# Side-chain substitutions in a minibinder against a ChrR-like cupin

The target is a ChrR-like cupin domain-containing protein from Bacillales, and the sequence shown may be one domain of it.

Target sequence: METENKHKLIKWEEMNWEPGIYENTEMSYLYEDEQGRLCFLVKLHPGSFIPMHDHPRREFAYLIKGDLILNENEVMKEGDFLTAGLAESHDVRTENGALLYVFIDYHVIRQRIVEIETTS

Starting minibinder, 91 residues: SRREEEYRRMEETFRRLLLEFVPGYREALKEIAREYRRRFGPGPISYEAFEALMAKVLAERGLLRLFYDLSTSPAGTEVVLEVLEEFEAEQ

Backbone model:
């Protein structure tokens, strides 16, 4: 049985904003599916700081508004693109606030789940 | 150090927000640990294999937001390890 067209339009003014796990941040979750695709917006209010973190899967980020300082000295400006994967860690700070779009594909359908940790 | 204080504060905030977002997140993780045991039997848990199973199960449940939070921060890893220890102690 064929499914109906399920395209999804989320209007800016109707987006749901929830507290993020970092102080002074908010998240709006736009899409996820069972294949492991996830995208969301992050609103970083002025003075936000996201501590050093890694990326177990490649993350793709687009800076819609504002600016960010990565690792204390690298500036990401409005319109810039950032991608980070495993062992490509950074911290993030904004003085004036920022709005960021993030996409990650966790590839859960194609993952092999490896059995290890034998003691014998 | 100043970075250590920031991480500690973030960890406290993280745990509080997980309870608000997914009140049953610890039980969900224990359910995944039970599934891990069904697949792989006894022995030390491979974090890499557990993380892969966690991603798969959470995607099926529409909880990739939880997986993102648990997998991208040191606080998230600590929470997962803590729940796994609790699960093993209950066996």
């Amino acid at each position: 049985m064929e499914t109906e067209n399920k395209h999804k339009l989320i209007k800016w003014e109707e987006m749901n904003w929830e507290p993020g796990i970092y102080e002074n941040t908010e998240m709006s979750y736009l899409y996820e599916d069972e294949q492991g695709r996830l995208c969301f917006l992050v609103k970083l209010h002025p003075g936000s700081f996201i501590p050093m973190h890694d990326h177990p899967r490649r993350e793709f980020a687009y800076l819609i508004k504002g600016d960010l300082i990565l690792n204390e000295n690298e500036v990401m400006k409005e319109g810039d693109f950032l991608t980070a994967g495993l062992a490509e860690s950074h911290d993030v700070r904004t003085e004036n606030g920022a709005l960021l779009y993030v996409f990650i594909d966790y590839h859960v359908i194609r993952q092999r789940i490896v059995e290890i940790e034998t003691t014998s | 150090s100043r970075r250590e204080e920031e991480y500690r504060r973030m960890e406290e905030t993280f745990r509080r927000l997980l309870l608000e977002f997914v009140p049953g997140y610890r039980e969900a993780l224990k359910e995944i640990a039970r599934e891990y045991r069904r697949r792989f039997g006894p022995g030390p848990i491979s974090y890499e294999a557990f993380e892969a199973l966690m991603a798969k199960v959470l995607a099926e449940r529409g909880l990739l937001r939880l997986f993102y939070d648990l997998s991208t921060s040191p606080a998230g890893t600590e929470v997962v390890l803590e729940v796994l220890e609790e699960f093993e102690a209950e066996q």

In the starting complex, binder helix 1 lies along the target loops bearing I21, Y22, P51 and M52, and reaches a charged patch formed by target E72, D91 and R93. Binder helix 4 rests on a largely hydrophobic surface made of target strand residues Y29, L38, F40 and I104, together with loop residue Y106. Binder helices 2 and 3 meet the target around I113.

All structures and binding changes described here are a computational model's predictions, not experimental observations. Each design is made from the current lead, the best design up to that point, and is compared with it.

## 1. M10A

What happens when M10A shortens a side chain in helix 1 of the starting binder?

Prediction: The substitution is expected to enhance affinity. Binder M10 lies against target Y22 and P51, whereas alanine keeps only P51. Its neighbors gain, however: binder Y7 now touches target F49 and hydrogen-bonds to target D91, and binder T13 meets target Y22. A small, helix-friendly residue may let the whole helix settle more snugly against these loops. M10A is carried forward.

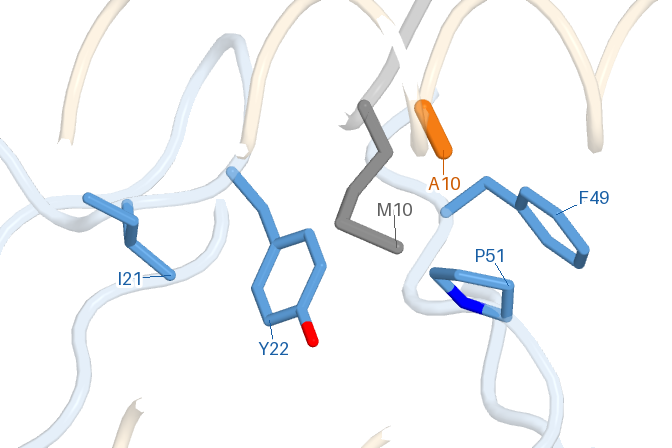
M10A near target I21, Y22, F49 and P51, with the old side chain in gray, the new one in orange and target residues in blue. Each close-up shows one of several predicted models, with close polar atoms joined by dashes; only those that persist from model to model count as bonds in the text.

## 2. Y68I

How does the binder respond to Y68I, which exchanges an aromatic residue in helix 4 for a branched aliphatic one?

Prediction: There is a large predicted loss of affinity. The tyrosine rests on F40 and I104 in the target's strands. Isoleucine leaves both and contacts target L38 and Y106 instead, and a new salt bridge between binder E51 and target R57 does not compensate. Hydrophobicity alone seems insufficient, probably because this surface calls for the ring's reach and flat shape. Y68 stays.

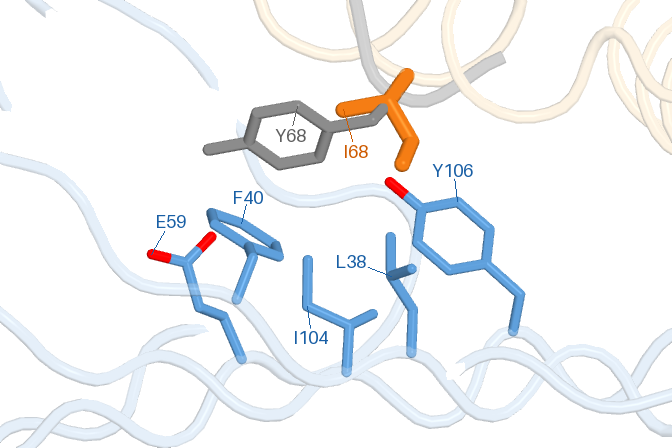
Y68I with target L38, F40, E59, I104 and Y106.

## 3. D69Y

What follows when D69Y replaces an acid in binder helix 4 with an aromatic ring?

Prediction: Predicted binding is essentially unchanged. Both side chains touch target I21, and tyrosine adds a hydrogen bond to target Y29. Farther away, binder F40 and S46 pick up target E115 and I116, respectively. The contacts do not explain why these additions bring no benefit. The current lead keeps D69.

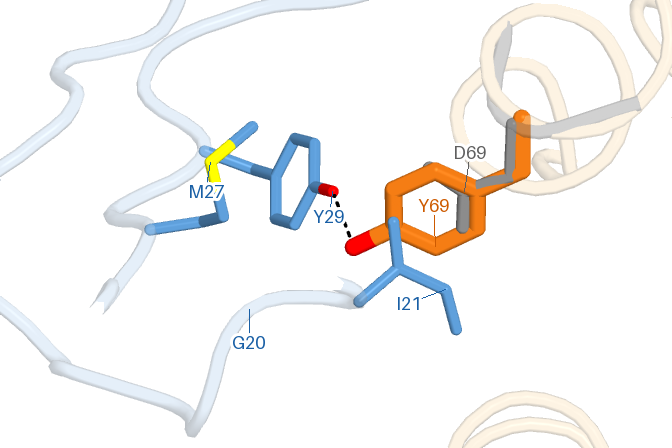
D69Y beside target G20, I21, M27 and Y29.

## 4. R3N

R3N removes a positive charge near the start of binder helix 1. What is the effect?

Prediction: The substitution is predicted to be neutral. Arginine forms salt bridges with target E72 and D91, but also sits near the positive charge of target R93. Asparagine gives up all of this and touches target F49. Among other shifts, binder E6 loses its salt bridge to target R93, binder Y7 loses target F49 and D91, and binder A10 gains target Y22. Relief from repulsion and the new packing may offset the losses. R3 is retained.

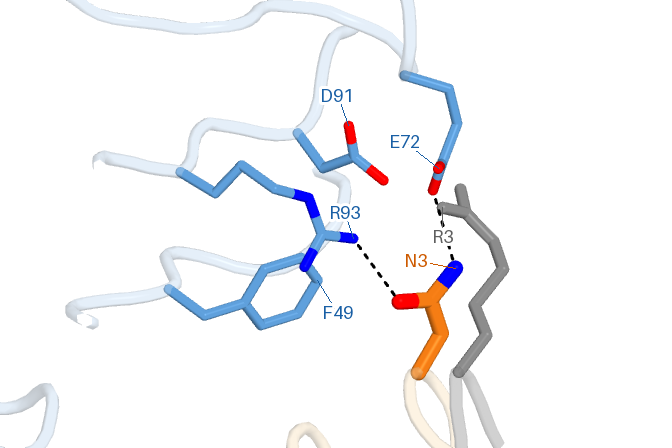
R3N among target F49, E72, D91 and R93.

## 5. L17R

How does L17R fare, placing a long, charged side chain at a hydrophobic position in binder helix 1?

Prediction: The modelled interface improves. Leucine simply leans on target I21. Arginine preserves that contact and adds hydrogen bonds to the backbone of target G20 and Y22. Binder F21 also gains target G20 and I21, and binder A10 gains target Y22. Arginine plausibly suits this loop because its aliphatic stem can cover the isoleucine while its guanidinium tip donates to exposed carbonyls. The current lead becomes M10A/L17R.

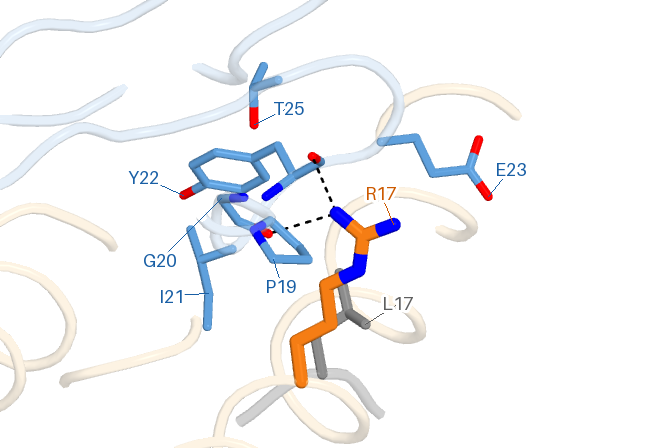
L17R at the target loop containing P19, G20, I21, Y22 and E23.

## 6. T13M

Does T13M, which puts a longer and less polar residue in binder helix 1, alter the predicted affinity?

Prediction: Affinity is expected to stay about the same. Threonine and methionine both lie against target Y22 and E23. The extra length finds no new partner, which suggests that threonine already covers the available surface. The substitution is not adopted.

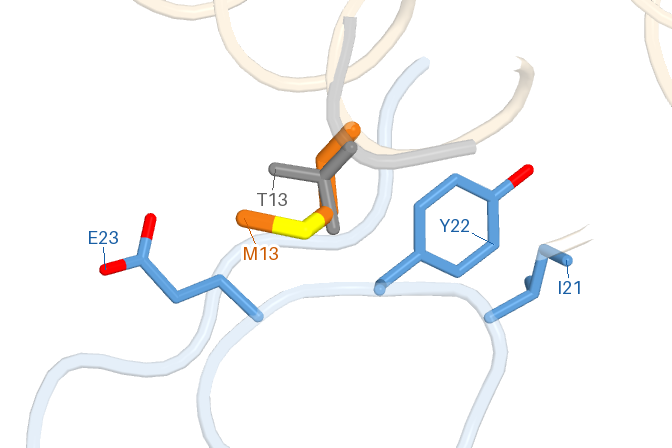
T13M next to target I21, Y22 and E23.

## 7. F14D

What comes of F14D, which trades a ring in binder helix 1 for a short acid?

Prediction: Predicted binding is reduced. Phenylalanine spans target I21 and Y22, but aspartate reaches only Y22. That target tyrosine also loses its contacts with binder A10 and T13 and its backbone hydrogen bond with binder R17. New contacts elsewhere, such as binder K56 with target V108, do not make up the difference. A short carboxylate is probably a poor cover for target I21 and appears to loosen the neighboring fit. F14 remains.

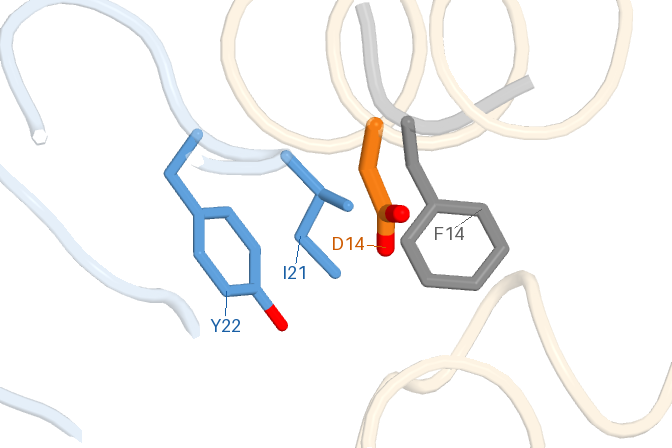
F14D alongside target I21 and Y22.

## 8. Y68E

What does the model make of Y68E, a flexible acid in binder helix 4?

Prediction: The substitution is predicted to be deleterious. Glutamate gives up the tyrosine's contacts with target F40 and I104, touches target Y106, and brings its negative charge close to target E59. The salt bridge from binder E51 to target R57 appears again. Repulsion may contribute, but uncharged isoleucine also fares poorly, so the likelier common cause is the loss of ring packing on the strands. The current lead keeps Y68.

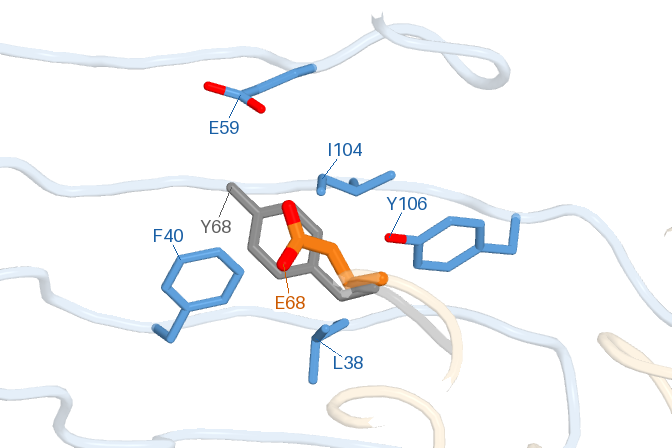
Y68E shown with target L38, F40, E59, I104 and Y106.

## 9. L18G

L18G removes a side chain from binder helix 1. How does this design compare?

Prediction: The change is expected to reduce affinity. Leucine helps enclose target I21, while glycine makes no lasting contact with the target. Binder F14 gains a backbone hydrogen bond to target I21, but binder R17 loses its bond to the backbone of target Y22. Both the missing hydrophobic cover and glycine's tendency to destabilize helices could be responsible. L18 is kept.

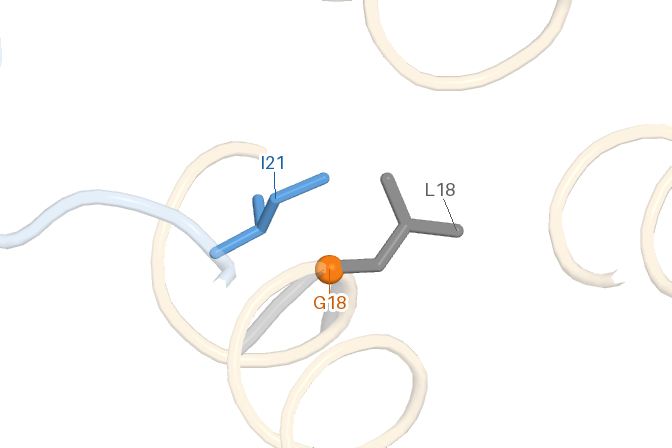
L18G close to target I21.

## 10. R17I

What is the result of R17I, which makes this position in binder helix 1 hydrophobic again?

Prediction: The modelled interface deteriorates sharply. Isoleucine still touches target I21, but its side chain cannot hydrogen-bond to the backbone of target G20 and Y22. Binder F14, L18 and F21 also lose contacts with target Y22, I21 and G20, respectively, although new ones form in helices 3 and 4. Since both leucine and isoleucine trail arginine, its hydrogen bonds probably hold the loop against the surrounding side chains. R17 stays in the current lead.

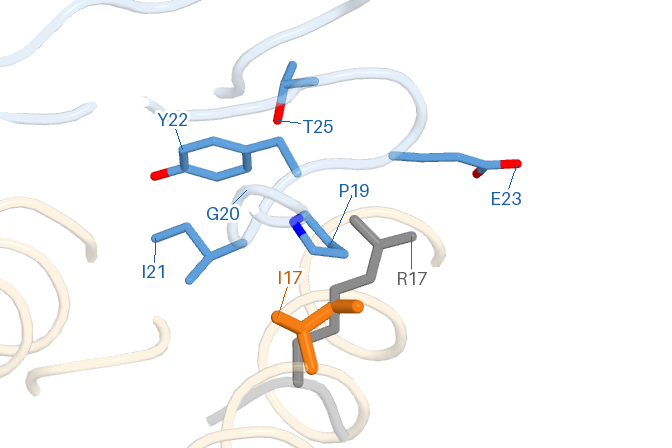
R17I facing target P19, G20, I21, Y22, E23 and T25.

## 11. L64Y

How does the interface respond when L64Y introduces a larger, aromatic residue into binder helix 4?

Prediction: The result is a predicted loss of affinity. Tyrosine touches the same target residues as leucine: E32, G36, L38 and Y106. However, the backbone hydrogen bonds from binder positions 63 and 64 to target E32 disappear, as does the contact of binder A59 with target E34. New interactions, including hydrogen bonds from binder Y64 to the backbone of target D33 and from binder Y68 to target E59, fall short. The bulkier ring may displace the start of helix 4. L64 is retained.

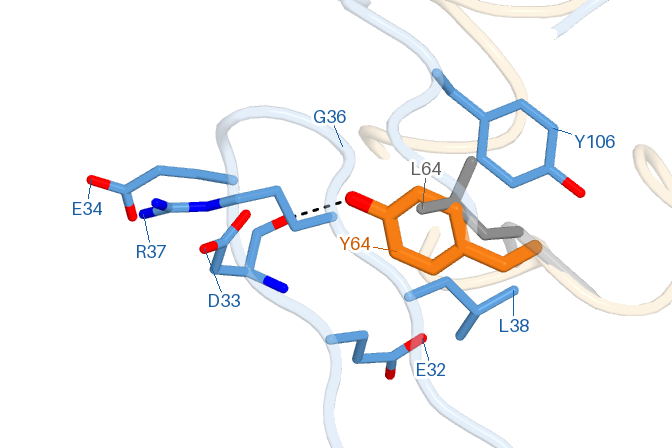
L64Y amid target E32, D33, E34, G36, L38 and Y106.

## 12. F21Y

What difference does F21Y make by adding a hydroxyl to a ring late in binder helix 1?

Prediction: The design shows no clear predicted gain or loss. Phenylalanine lies across target P19, G20 and I21, whereas tyrosine only grazes target E18. The contacts alone do not explain why giving up that packing costs so little. The current lead keeps F21.

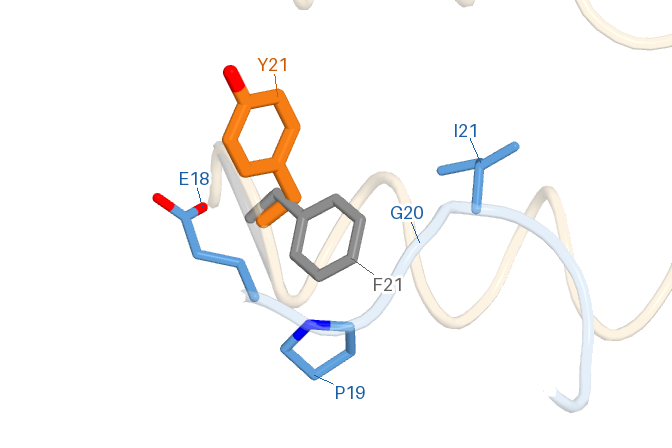
F21Y by target E18, P19, G20 and I21.

## 13. V22Y

V22Y enlarges a residue in the binder loop after helix 1. What follows?

Prediction: The substitution is predicted to be beneficial. Valine has no persistent contact with the target, and the new binder tyrosine just brushes target Y29. So faint a contact hardly accounts for the result. The ring might fill space at the edge of the interface or steady the binder's own loop, but both ideas are conjecture. The current lead becomes M10A/L17R/V22Y.

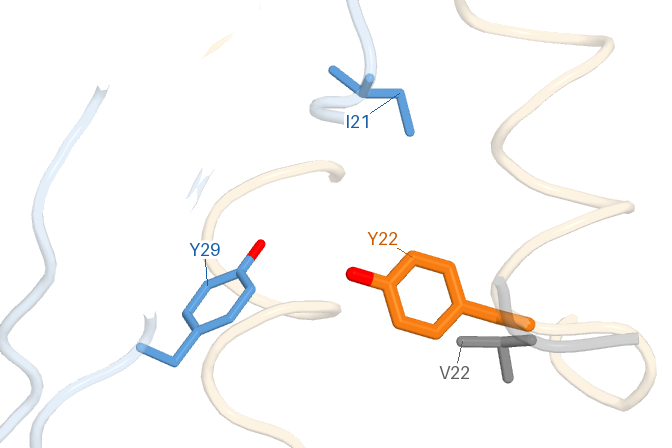
Binder substitution V22Y with target I21 and Y29.

## 14. I45Q

What happens when I45Q puts a polar amide in the loop between binder helices 2 and 3?

Prediction: Predicted affinity holds roughly level. Isoleucine does not consistently reach the target, and glutamine only skims T119 and S120 at the target's C terminus. Chain ends are often mobile, so they may offer little to hold. I45Q is not carried forward.

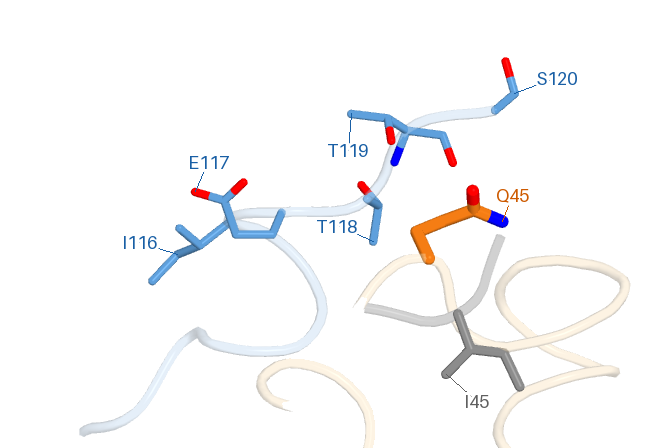
I45Q near the target segment from I116 to S120.

## 15. E48D

How does E48D fare, shortening an acidic side chain in binder helix 3?

Prediction: The change is predicted to be neutral. Glutamate touches target V114, while aspartate keeps the charge but has no regular target partner. A peripheral contact between an acid and a hydrophobic residue probably contributes little. E48 remains.

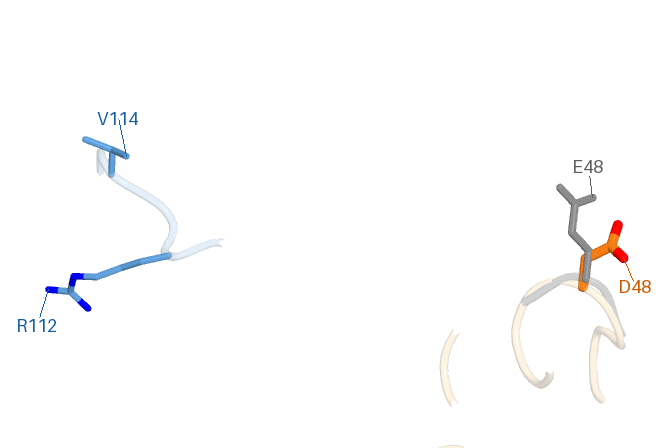
E48D with target R112 and V114.

## 16. F14K

What is the effect of F14K, which replaces a ring in binder helix 1 with a long, basic side chain?

Prediction: Predicted binding is about the same. Lysine maintains the contacts with target I21 and Y22 and adds a hydrogen bond to the latter. Binder T13 loses target Y22, while binder E51 pairs with target R57. Lysine's methylene chain can apparently stand in for the ring as aspartate cannot, although the sign of the charge may matter too. The current lead keeps F14.

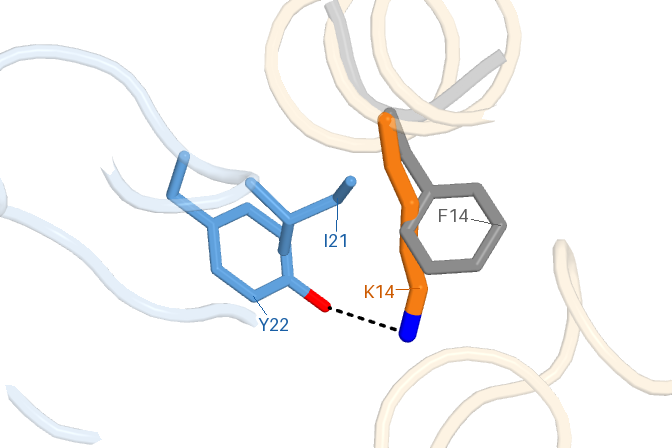
F14K beside target I21 and Y22.

## The best design and what the target wants

The best design overall is M10A/L17R/V22Y. Its predicted binding is greatly improved over the start, and its interface is modelled with confidence.

Final sequence: SRREEEYRRAEETFRRRLLEFYPGYREALKEIAREYRRRFGPGPISYEAFEALMAKVLAERGLLRLFYDLSTSPAGTEVVLEVLEEFEAEQ

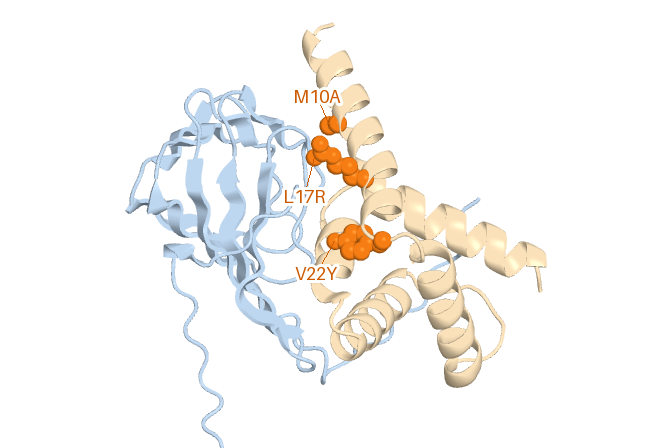
The whole final complex, with the target in pale blue, the binder in pale orange and the M10A/L17R/V22Y side chains as orange spheres.

Along the target loop from G20 to Y22, the predictions favor hydrophobic cover combined with hydrogen bonds to the backbone. In binder helix 1, that means a small residue at 10, arginine at 17, leucine at 18, and a side chain at 14 with enough nonpolar length to reach target I21, as phenylalanine and lysine have. In the following binder loop, tyrosine is favored over valine at 22, for uncertain reasons.

On the target's strands, the predictions favor binder Y68 against target F40 and I104, and binder L64, whose size appears to preserve the backbone hydrogen bonds to target E32. Binder positions 3, 13, 21, 45, 48 and 69 each tolerate the one alternative tried.

In the binder, the predictions argue against a short acid at 14, leucine or isoleucine at 17, glycine at 18, a bulky ring at 64, and isoleucine or glutamate in place of the ring at 68.